Reading a nanobody's grip on a biotin carrier domain

Lys35 is the residue to find first. It sits in a loop of the target, the biotin carboxyl carrier protein of bacterial acetyl-CoA carboxylase, next to Met34, and it is the lysine to which biotin is attached. Beside it runs a strand, Ile36 to Arg41, that mixes greasy, polar and charged side chains. Across from that strand lie Tyr5, Val30 and the Ser8 to Pro10 loop, while Lys23 to Asp26 form a charged edge.

The binder is a nanobody, a single antibody domain that makes contact through three loops, CDR1, CDR2 and CDR3. Residues are numbered sequentially along each chain, not by an antibody scheme. Structures and binding effects alike are calculated here; none has been measured.

Target sequence: MGTFYRASAPGEKPLVEVGQKVKPADVVCVIESMKIFTELRSDQGGTVIKILADDEEAVMKNQELIEIDID
Starting nanobody sequence: QVQLQESGGGLVQAGGSLRLSCAASGRGSHFIGMGWFRQAPGKEREFVAAINRFTGSTKYVDSVKGRFTISRDNSKNTVYLEMNSLKPEDTAVYYCGAANAYDDDEEYTLPADYWGQGTQVTVSS

In silico complex, binder last:
């Protein structure tokens, strides 16, 4: 379980939006669990088609967060 | 490729001040944790300071507390080390490090995967 953040810091723009192209290693979100902050990065290039959680939402360990249509 | 570019090093008298900058650039160069390490000749690289770029939380090695301040400018993808009341024992090459994770509760560490080339700081007596 952790907290899903759409931005790299509070008050900043979301790291990705629906329709945005991403490349491998681009940061797509931040997860915080027990004061450990971790950047999640895309494995592959593609286009963001859905964001499945809200900013600051509590999320489960295996919950899908961002759906990407792979190039 | 990710690059970390340090600047601001130099020669200064004891009691003096310097401000180091580390600008991150390149694809994927946005890091949750950034910080500074230093290495004096014949010594191992040691942790100096780190900042959580999400929260602004900071950590310092005990020998620099009260003298050094780490800060961030997220809009420039840059972190700074303001060094005051410098001592000859602060003489070292200072390296910027960057990490994909940051533990706010762990002291004296940053799990850096990326490093700059280093900038020399020399403090004369």
């Amino acid at each position: 379980m952790g907290t899903f953040y759409r931005a790299s810091a509070p008050g900043e723009k979301p790291l990705v939006e629906v329709g945005q192209k991403v490349k491998p290693a681009d940061v797509v979100c931040v997860i915080e669990s027990m004061k450990i902050f971790t950047e999640l990065r895309s494995d592959q290039g593609g286009t963001v088609i859905k964001i499945l959680a809200d900013d600051e939402e509590a999320v489960m360990k295996n919950q899908e967060l961002i759906e990407i249509d792979i190039d | 490729q990710v690059q970390l570019q340090e600047s601001g090093g130099g020669l200064v008298q004891a009691g003096g001040s310097l401000r180091l900058s580390c600008a991150a650039s390149g694809r994927g160069s946005h890091f949750i944790g950034m910080g500074w390490f230093r290495q004096a000749p014949g010594k191992e690289r040691e942790f100096v300071a780190a900042i959580n770029r999400f929260t602004g939380s900071t950590k310092y090695v005990d020998s620099v507390k009260g003298r050094f301040t780490i800060s961030r400018d997220n809009s420039k993808n840059t972190v700074y080390l303001e060094m005051n009341s410098l001592k000859p024992e602060d003489t070292a090459v200072y390296y910027c490090g960057a990490a994909n994770a940051y533990d706010d509760d762990e002291e004296y560490t940053l799990p850096a995967d990326y490093w700059g080339q280093g900038t020399q700081v020399t403090v004369s007596s």

In the starting model, CDR1 reaches the charged edge through Arg27 and the strand through Ile32. Phe54 of CDR2 fills the greasy hollow around Tyr5, Pro10, Val30 and Phe37. CDR3 runs along the strand, pairing backbone to backbone with Lys35, Phe37 and Glu39. This design is the first incumbent. Each candidate below carries two replacements, and only a preferred candidate becomes the new incumbent.

1. Do the CDR1 replacements Arg27 to Trp and Ile32 to Leu confer improved recognition of the target? Prediction: No, recognition worsens. Arg27 rests on the target's Lys23 and forms a salt bridge with Asp26; Trp27 keeps only the Lys23 contact. Leu32 holds on to Ile32's partners, Val30, Phe37 and Glu39, and adds Thr38. A likely reason is that a large, greasy Trp suits this charged edge poorly. The starting design remains the incumbent.

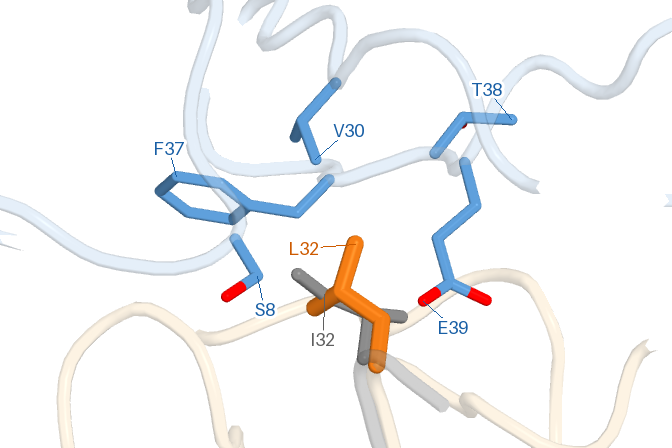
Ile32 to Leu beside target residues Ser8, Val30, Phe37, Thr38 and Glu39, with the old side chain gray, the new one orange and the target blue. The close-ups each come from a single predicted structure, whose polar contacts are dashed; the text counts only contacts that most of the models share.

2. True or false: Phe31 to Tyr in CDR1 with Arg53 to Gly in CDR2 strengthens binding to the target. Prediction: True, binding improves. Phe31 only grazes the target's Glu39 and Arg41, whereas Tyr31 settles against Arg41. Residue 53 has slight contact with Ser8 and Ala9 before and after. Elsewhere, Ala101 gains contact with Thr38 and Arg27 loses its salt bridge. Tyr's hydroxyl perhaps suits this polar spot better than Phe's bare ring, though the pair was changed together. Both replacements carry forward.

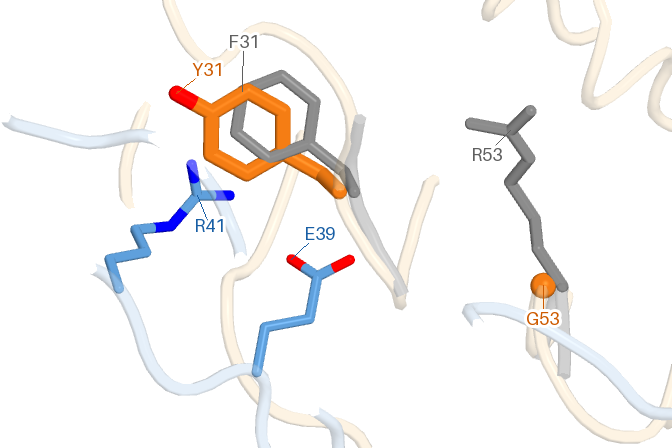
Phe31 to Tyr and Arg53 to Gly, with target residues Glu39 and Arg41.

3. Would the variant with Arg27 to Gln in CDR1 and Asp104 to Glu in CDR3 be preferred over the incumbent for engaging the target? Prediction: Yes, it binds better. Gln27 stays against the target's Lys23, and its side chain adds a hydrogen bond to the backbone of Pro24. Glu104 keeps the backbone pairing with Lys35 and also touches Phe37. His30 gives up its contact with Ser8. Gln may fit because it is polar without adding positive charge beside Lys23. Both replacements join the incumbent.

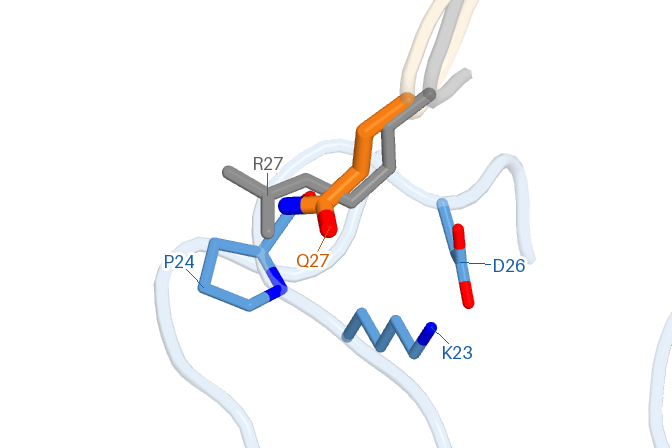
Arg27 to Gln near target residues Lys23, Pro24 and Asp26.

4. Do Tyr31 to Lys in CDR1 and Ala101 to Leu in CDR3 confer improved recognition of the target? Prediction: No, recognition worsens greatly. In the incumbent, Tyr31 lies against the target's Arg41 and Ala101 against Thr38. The candidate yields no placement on the target reliable enough to read new contacts from. One plausible problem is that Lys31 sets a second positive charge near Arg41. The incumbent stands.

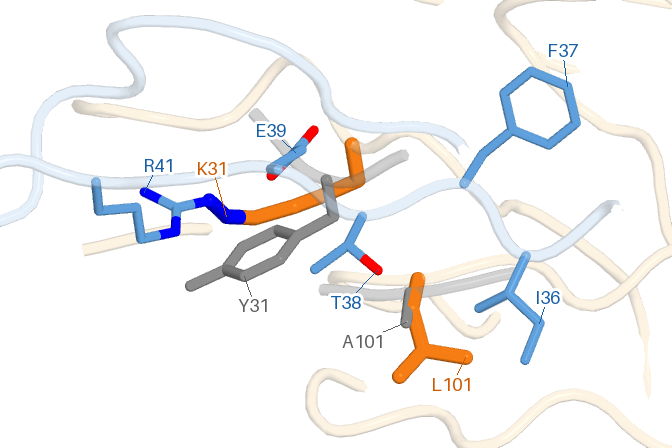
Tyr31 to Lys and Ala101 to Leu around target residues Ile36, Phe37, Thr38, Glu39 and Arg41.

5. True or false: Tyr31 to Leu together with Ile32 to Asp, both in CDR1, strengthens binding to the target. Prediction: False; binding gets much weaker. Ile32 normally sits against the target's Val30, Phe37 and Glu39, and its backbone hydrogen-bonds to Glu39. No dependable bound arrangement emerges for the candidate, so its own contacts are unknown. Asp32 would probably be a poor match, bringing negative charge to a patch that is partly greasy and already holds Glu39. Neither replacement is kept.

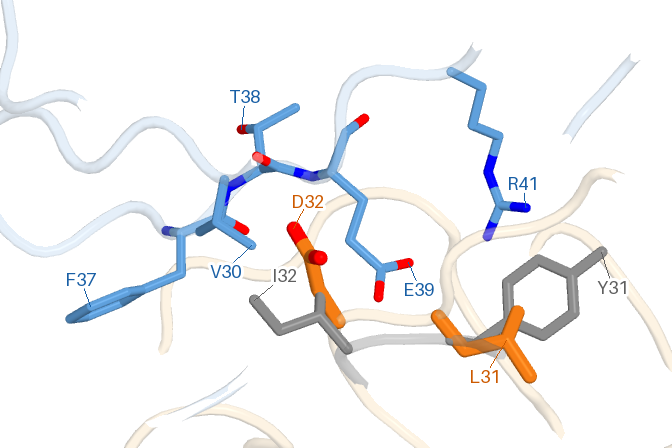
Tyr31 to Leu and Ile32 to Asp, laid onto the earlier design's pose, with target residues Val30, Phe37, Thr38, Glu39 and Arg41.

6. Would the variant with Tyr31 to Met in CDR1 and Asn52 to Leu in CDR2 be preferred over the incumbent for engaging the target? Prediction: No, the incumbent binds far better. Met31 only skims the target's Glu39 and Arg41, and Leu52 loses even Asn52's light touch on Phe37. Thr55 leaves Phe37, and Asn100 loses its side-chain hydrogen bond to Glu39's backbone, while Tyr102 gains contact with Phe37. Met lacks Tyr's aromatic ring, which may matter, but the share owed to residue 52 is unknown. The incumbent is unchanged.

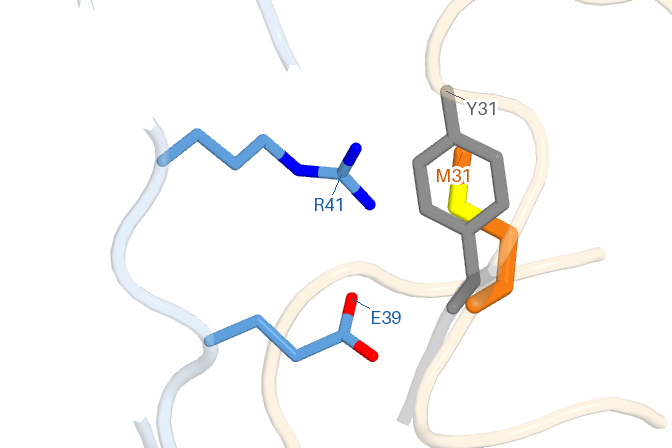
Tyr31 to Met beside target residues Glu39 and Arg41.

7. Do Tyr31 to Phe in CDR1 and Asn52 to Leu in CDR2 confer improved recognition of the target? Prediction: No, recognition worsens greatly. Phe31 slips to a faint contact with the target's Glu39 and Arg41. Leu52 again makes no lasting contact, Thr55 again leaves Phe37, and Asn100 again loses its bond to Glu39's backbone. Gln27 also comes away from Lys23. Phe differs from Tyr only by the missing hydroxyl, so that group may help, yet Leu52 clouds the comparison. The incumbent holds.

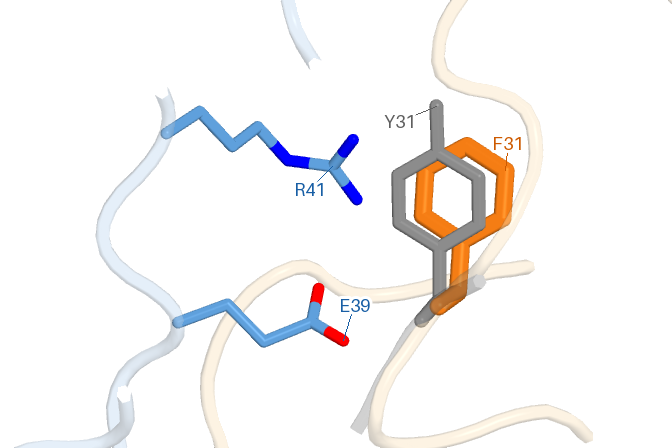
Tyr31 to Phe beside target residues Glu39 and Arg41.

8. True or false: Gln27 to Arg in CDR1 with Asn100 to Arg in CDR3 strengthens binding to the target. Prediction: False; binding gets much weaker. Arg27 regains a salt bridge with the target's Asp26. Arg100 keeps the backbone pairing with Glu39 but loses Asn100's side-chain bond to that residue's backbone and its hydrogen bond to Arg41. Tyr31 also leaves Arg41. Placing Arg100 against Arg41 probably brings repulsion between like charges. Gln27 and Asn100 stay.

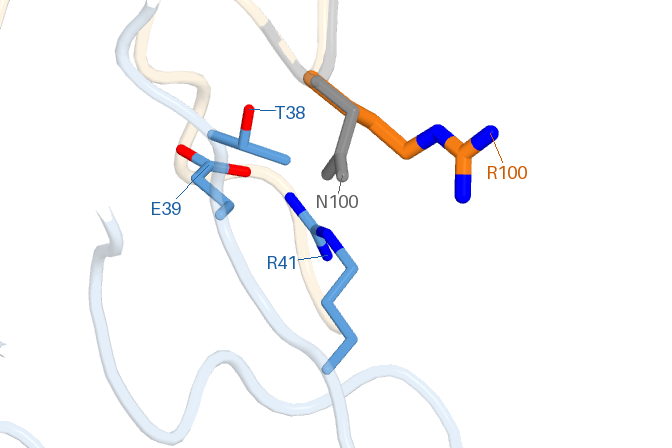
Asn100 to Arg near target residues Thr38, Glu39 and Arg41.

9. Would the variant with Tyr31 to Asp in CDR1 and Phe54 to Leu in CDR2 be preferred over the incumbent for engaging the target? Prediction: No, the incumbent binds far better. Phe54 is the broad greasy anchor, touching the target's Tyr5, Ser8, Ala9, Pro10, Val30 and Phe37. The candidate's position on the target cannot be modelled with any assurance. Leu is smaller and has no aromatic ring, so it may fill the hollow less well, but Asp31 could equally be to blame. Both replacements are dropped.

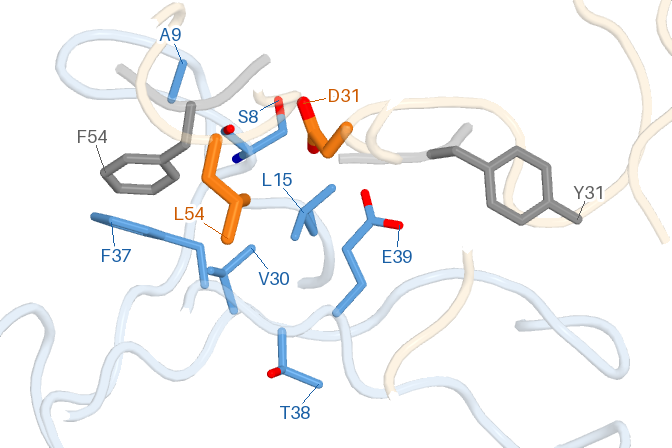
Tyr31 to Asp and Phe54 to Leu, laid onto the earlier design's pose, near target residues Ser8, Ala9, Leu15, Val30, Phe37, Thr38 and Glu39.

10. Do Gln27 to Met and Gly28 to Tyr, neighbors in CDR1, confer improved recognition of the target? Prediction: No, recognition worsens greatly. Met27 leaves the target's Lys23 and merely brushes Pro24. Tyr28 finds Ala25, but the backbone hydrogen bond from residue 28 to Arg41 disappears. Tyr31 loses Arg41, and Asn100's side chain loses Glu39. Part of the cost may be that greasy Met cannot replace Gln27's side-chain hydrogen bond. The incumbent remains.

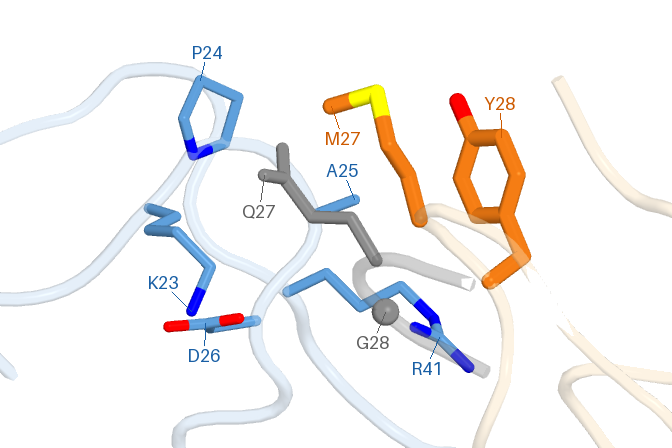
Gln27 to Met and Gly28 to Tyr around target residues Lys23, Pro24, Ala25, Asp26 and Arg41.

11. True or false: Gly28 to Asn in CDR1 with Glu104 to Arg in CDR3 strengthens binding to the target. Prediction: False; binding gets much weaker. The incumbent's Gly28 offers a backbone hydrogen bond to the target's Arg41, and Glu104 pairs with Lys35 through its backbone while touching Phe37. For the candidate, the modelled complex is too uncertain to interpret. Arg104 probably suffers from carrying positive charge close to Lys35. Neither replacement goes forward.

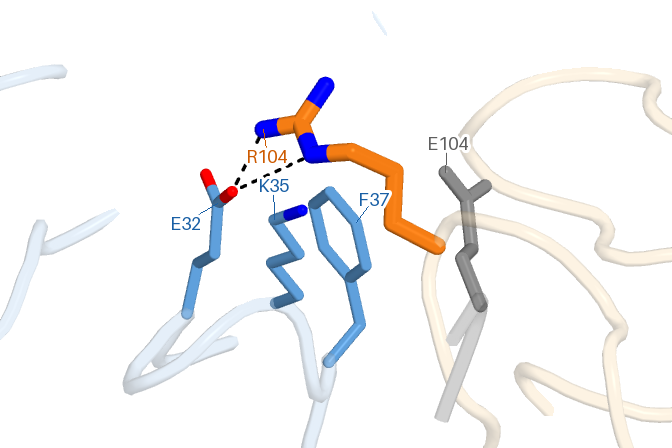
Glu104 to Arg near target residues Glu32, Lys35 and Phe37.

12. Would the variant with Gly28 to Tyr and Tyr31 to His, both in CDR1, be preferred over the incumbent for engaging the target? Prediction: No, the incumbent binds far better. Tyr28 lies against the target's Ala25 and Arg41, yet the backbone bond to Arg41 is gone. His31 has only marginal contact with Glu39 and Arg41, and Asn100's side chain again loses Glu39. The bulk of Tyr28, where glycine has no side chain, may disturb the neighboring contacts. Gly28 and Tyr31 stay.

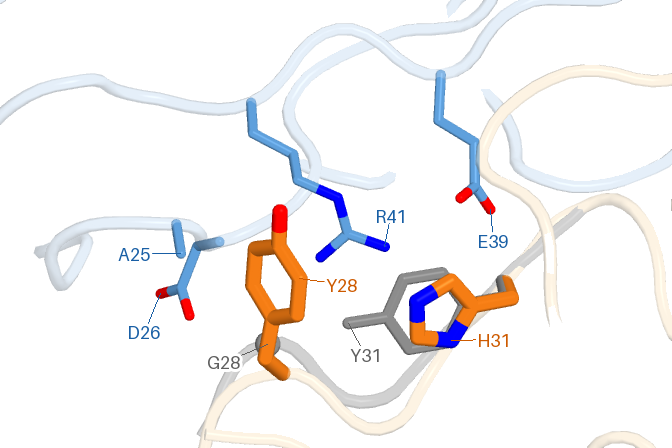
Gly28 to Tyr and Tyr31 to His beside target residues Ala25, Asp26, Glu39 and Arg41.

13. Do Tyr31 to Trp in CDR1 and Gly53 to Lys in CDR2 confer improved recognition of the target? Prediction: No, recognition worsens greatly. Tyr31 gives up a settled contact with the target's Arg41, while Gly53 has little to lose, only grazing Ser8 and Ala9. How the candidate would sit is left unresolved. Trp is bulkier than Tyr and may not fit the same space, though Lys53 may also contribute. The incumbent is retained.

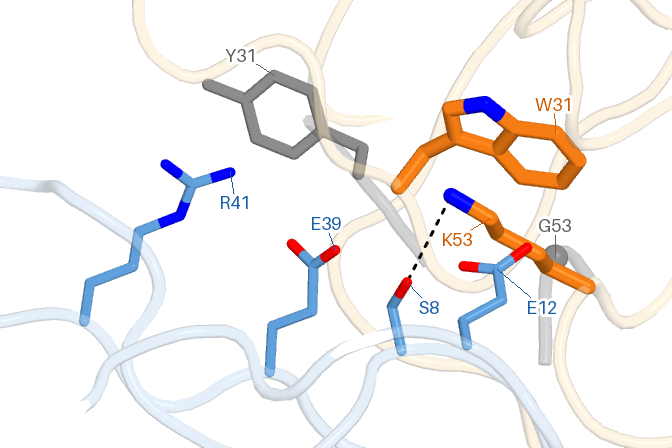
Tyr31 to Trp and Gly53 to Lys near target residues Ser8, Glu12, Glu39 and Arg41.

14. True or false: Phe54 to Tyr in CDR2 with Glu104 to Asp in CDR3 strengthens binding to the target. Prediction: False; binding gets much weaker. Tyr54 keeps most of Phe54's contacts but loses the target's Val30. Asp104 retains both the backbone pairing with Lys35 and the touch on Phe37. Asn100's side chain loses Glu39. Tyr's added hydroxyl may sit badly in a largely greasy hollow, but these modest contact changes do not fully explain so large a drop. Phe54 and Glu104 remain.

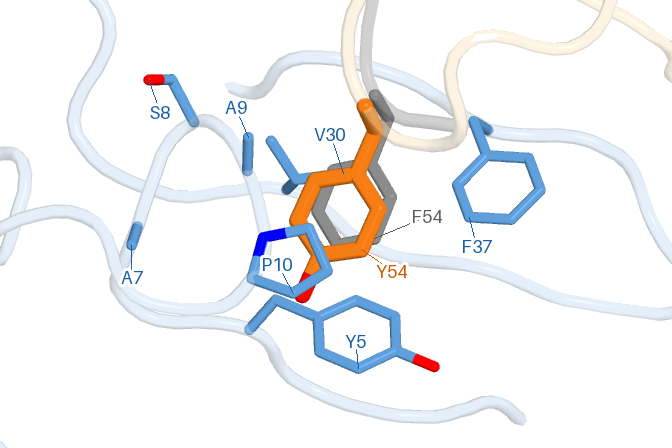
Phe54 to Tyr among target residues Tyr5, Ala7, Ser8, Ala9, Pro10, Val30 and Phe37.

15. Would the variant with Ala101 to Ser and Ala112 to Val, both in CDR3, be preferred over the incumbent for engaging the target? Prediction: Yes, it binds better. Ala101 merely rests against the target's Thr38. Ser101 instead forms side-chain hydrogen bonds to Thr38 and to the backbone of Phe37. Residue 112 has no lasting target contact either way. The gain plausibly comes from Ser's hydroxyl, which Ala lacks, although Val112 cannot be ruled out as a contributor. Both replacements carry forward.

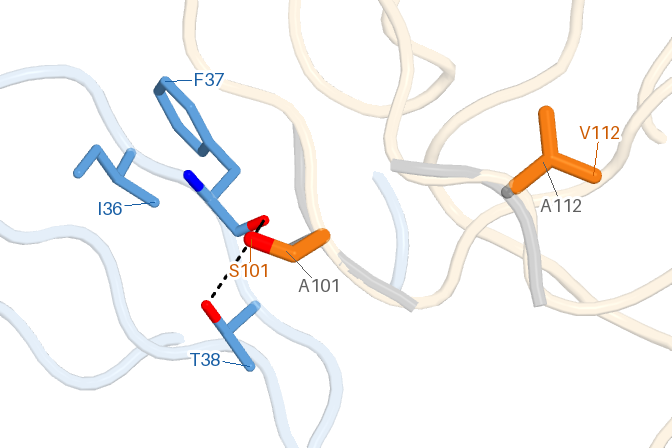
Ala101 to Ser and Ala112 to Val, with target residues Ile36, Phe37 and Thr38.

16. Do Gln27 to Arg and Tyr31 to Phe, both in CDR1, confer improved recognition of the target? Prediction: No, recognition worsens. Arg27 recovers the salt bridge with the target's Asp26 but loses Gln27's bond to the backbone of Pro24. Phe31 has only a weak hold near Glu39 and Arg41, and both Ser101 hydrogen bonds vanish. Arg27's positive charge beside Lys23 may offset what the salt bridge offers. The incumbent keeps Gln27 and Tyr31.

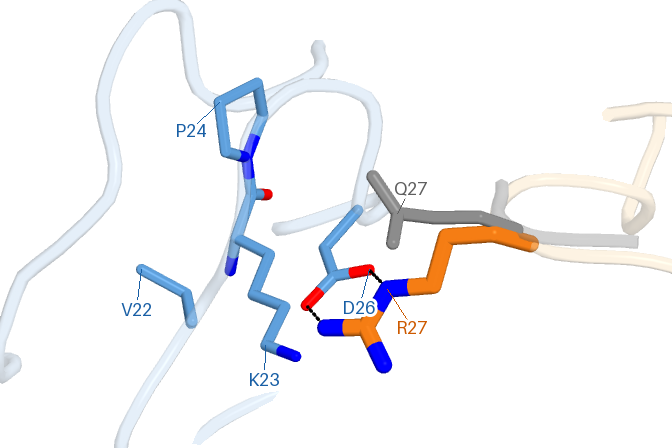
Gln27 to Arg near target residues Val22, Lys23, Pro24 and Asp26.

17. True or false: Phe54 to Trp in CDR2 with Asp103 to Thr in CDR3 strengthens binding to the target. Prediction: False; binding gets much weaker. Trp54 keeps all of Phe54's partners and adds the target's Ala7. Thr103, however, has only a passing touch on Ile36 and Lys35, where Asp103 sits firmly against Ile36. Ser101 loses its bond to Phe37's backbone, and Asp105 leaves Lys35 as Glu104 moves onto it. The losses lie in CDR3, but the contacts do not settle which replacement is responsible.

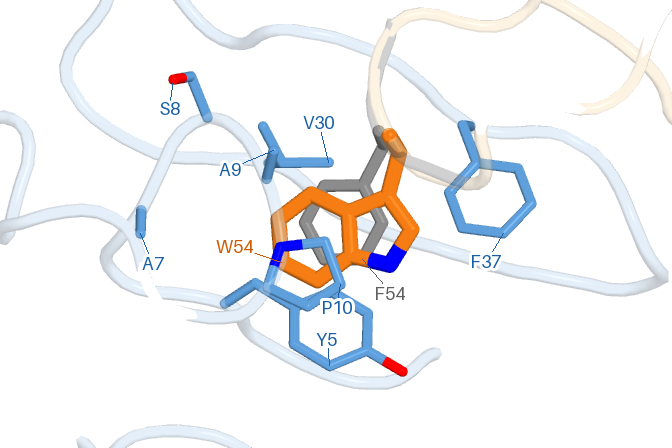
Phe54 to Trp among target residues Tyr5, Ala7, Ser8, Ala9, Pro10, Val30 and Phe37.

The best design overall is therefore the incumbent set by candidate 15. It differs from the start by Arg27 to Gln, Phe31 to Tyr, Arg53 to Gly, Ala101 to Ser, Asp104 to Glu and Ala112 to Val, and it is predicted to bind far better than the start.

Final nanobody sequence: QVQLQESGGGLVQAGGSLRLSCAASGQGSHYIGMGWFRQAPGKEREFVAAINGFTGSTKYVDSVKGRFTISRDNSKNTVYLEMNSLKPEDTAVYYCGAANSYDEDEEYTLPVDYWGQGTQVTVSS

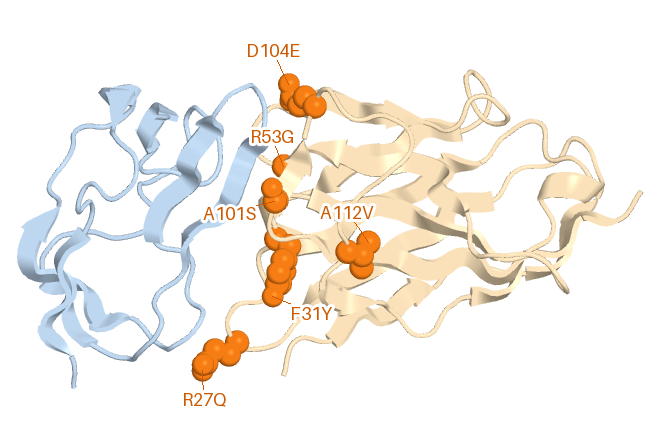
The whole final complex, target pale blue and binder pale orange, with the side chains that differ from the start shown as orange spheres.

What does this target want from a binder? Along the strand, the predictions favor a CDR3 that pairs backbone to backbone with the target's Lys35, Phe37 and Glu39. Within it, they favor small polar side chains: Asn100 for Glu39 and Arg41, and Ser101 for Phe37 and Thr38. Leu101 and Arg100 both appear in much weaker candidates. An acidic residue at 104 looks suitable beside Lys35, with Glu favored over Asp only tentatively, and Arg there is best avoided.

In the greasy hollow, Phe54 is the side chain to keep. Leu, Tyr and Trp all arrive in losing pairs, so none is cleanly judged. Ile32 suits the neighboring patch, and Asp there looks risky.

Near Arg41, Tyr31 is favored over every alternative tried, whether charged, greasy or aromatic, though always alongside another change. Gly28 is best left without a side chain. At the charged edge, polar Gln27 is favored over Arg, Trp and Met; regaining a salt bridge with Asp26 did not rescue either candidate that returned to Arg. Asn52 is worth keeping, since Leu52 appears only in much weaker candidates, but its own effect is never isolated.

The broader lesson is to match each patch: greasy into the hollow, small and polar along the strand, and no extra positive charge beside Lys23, Lys35 or Arg41.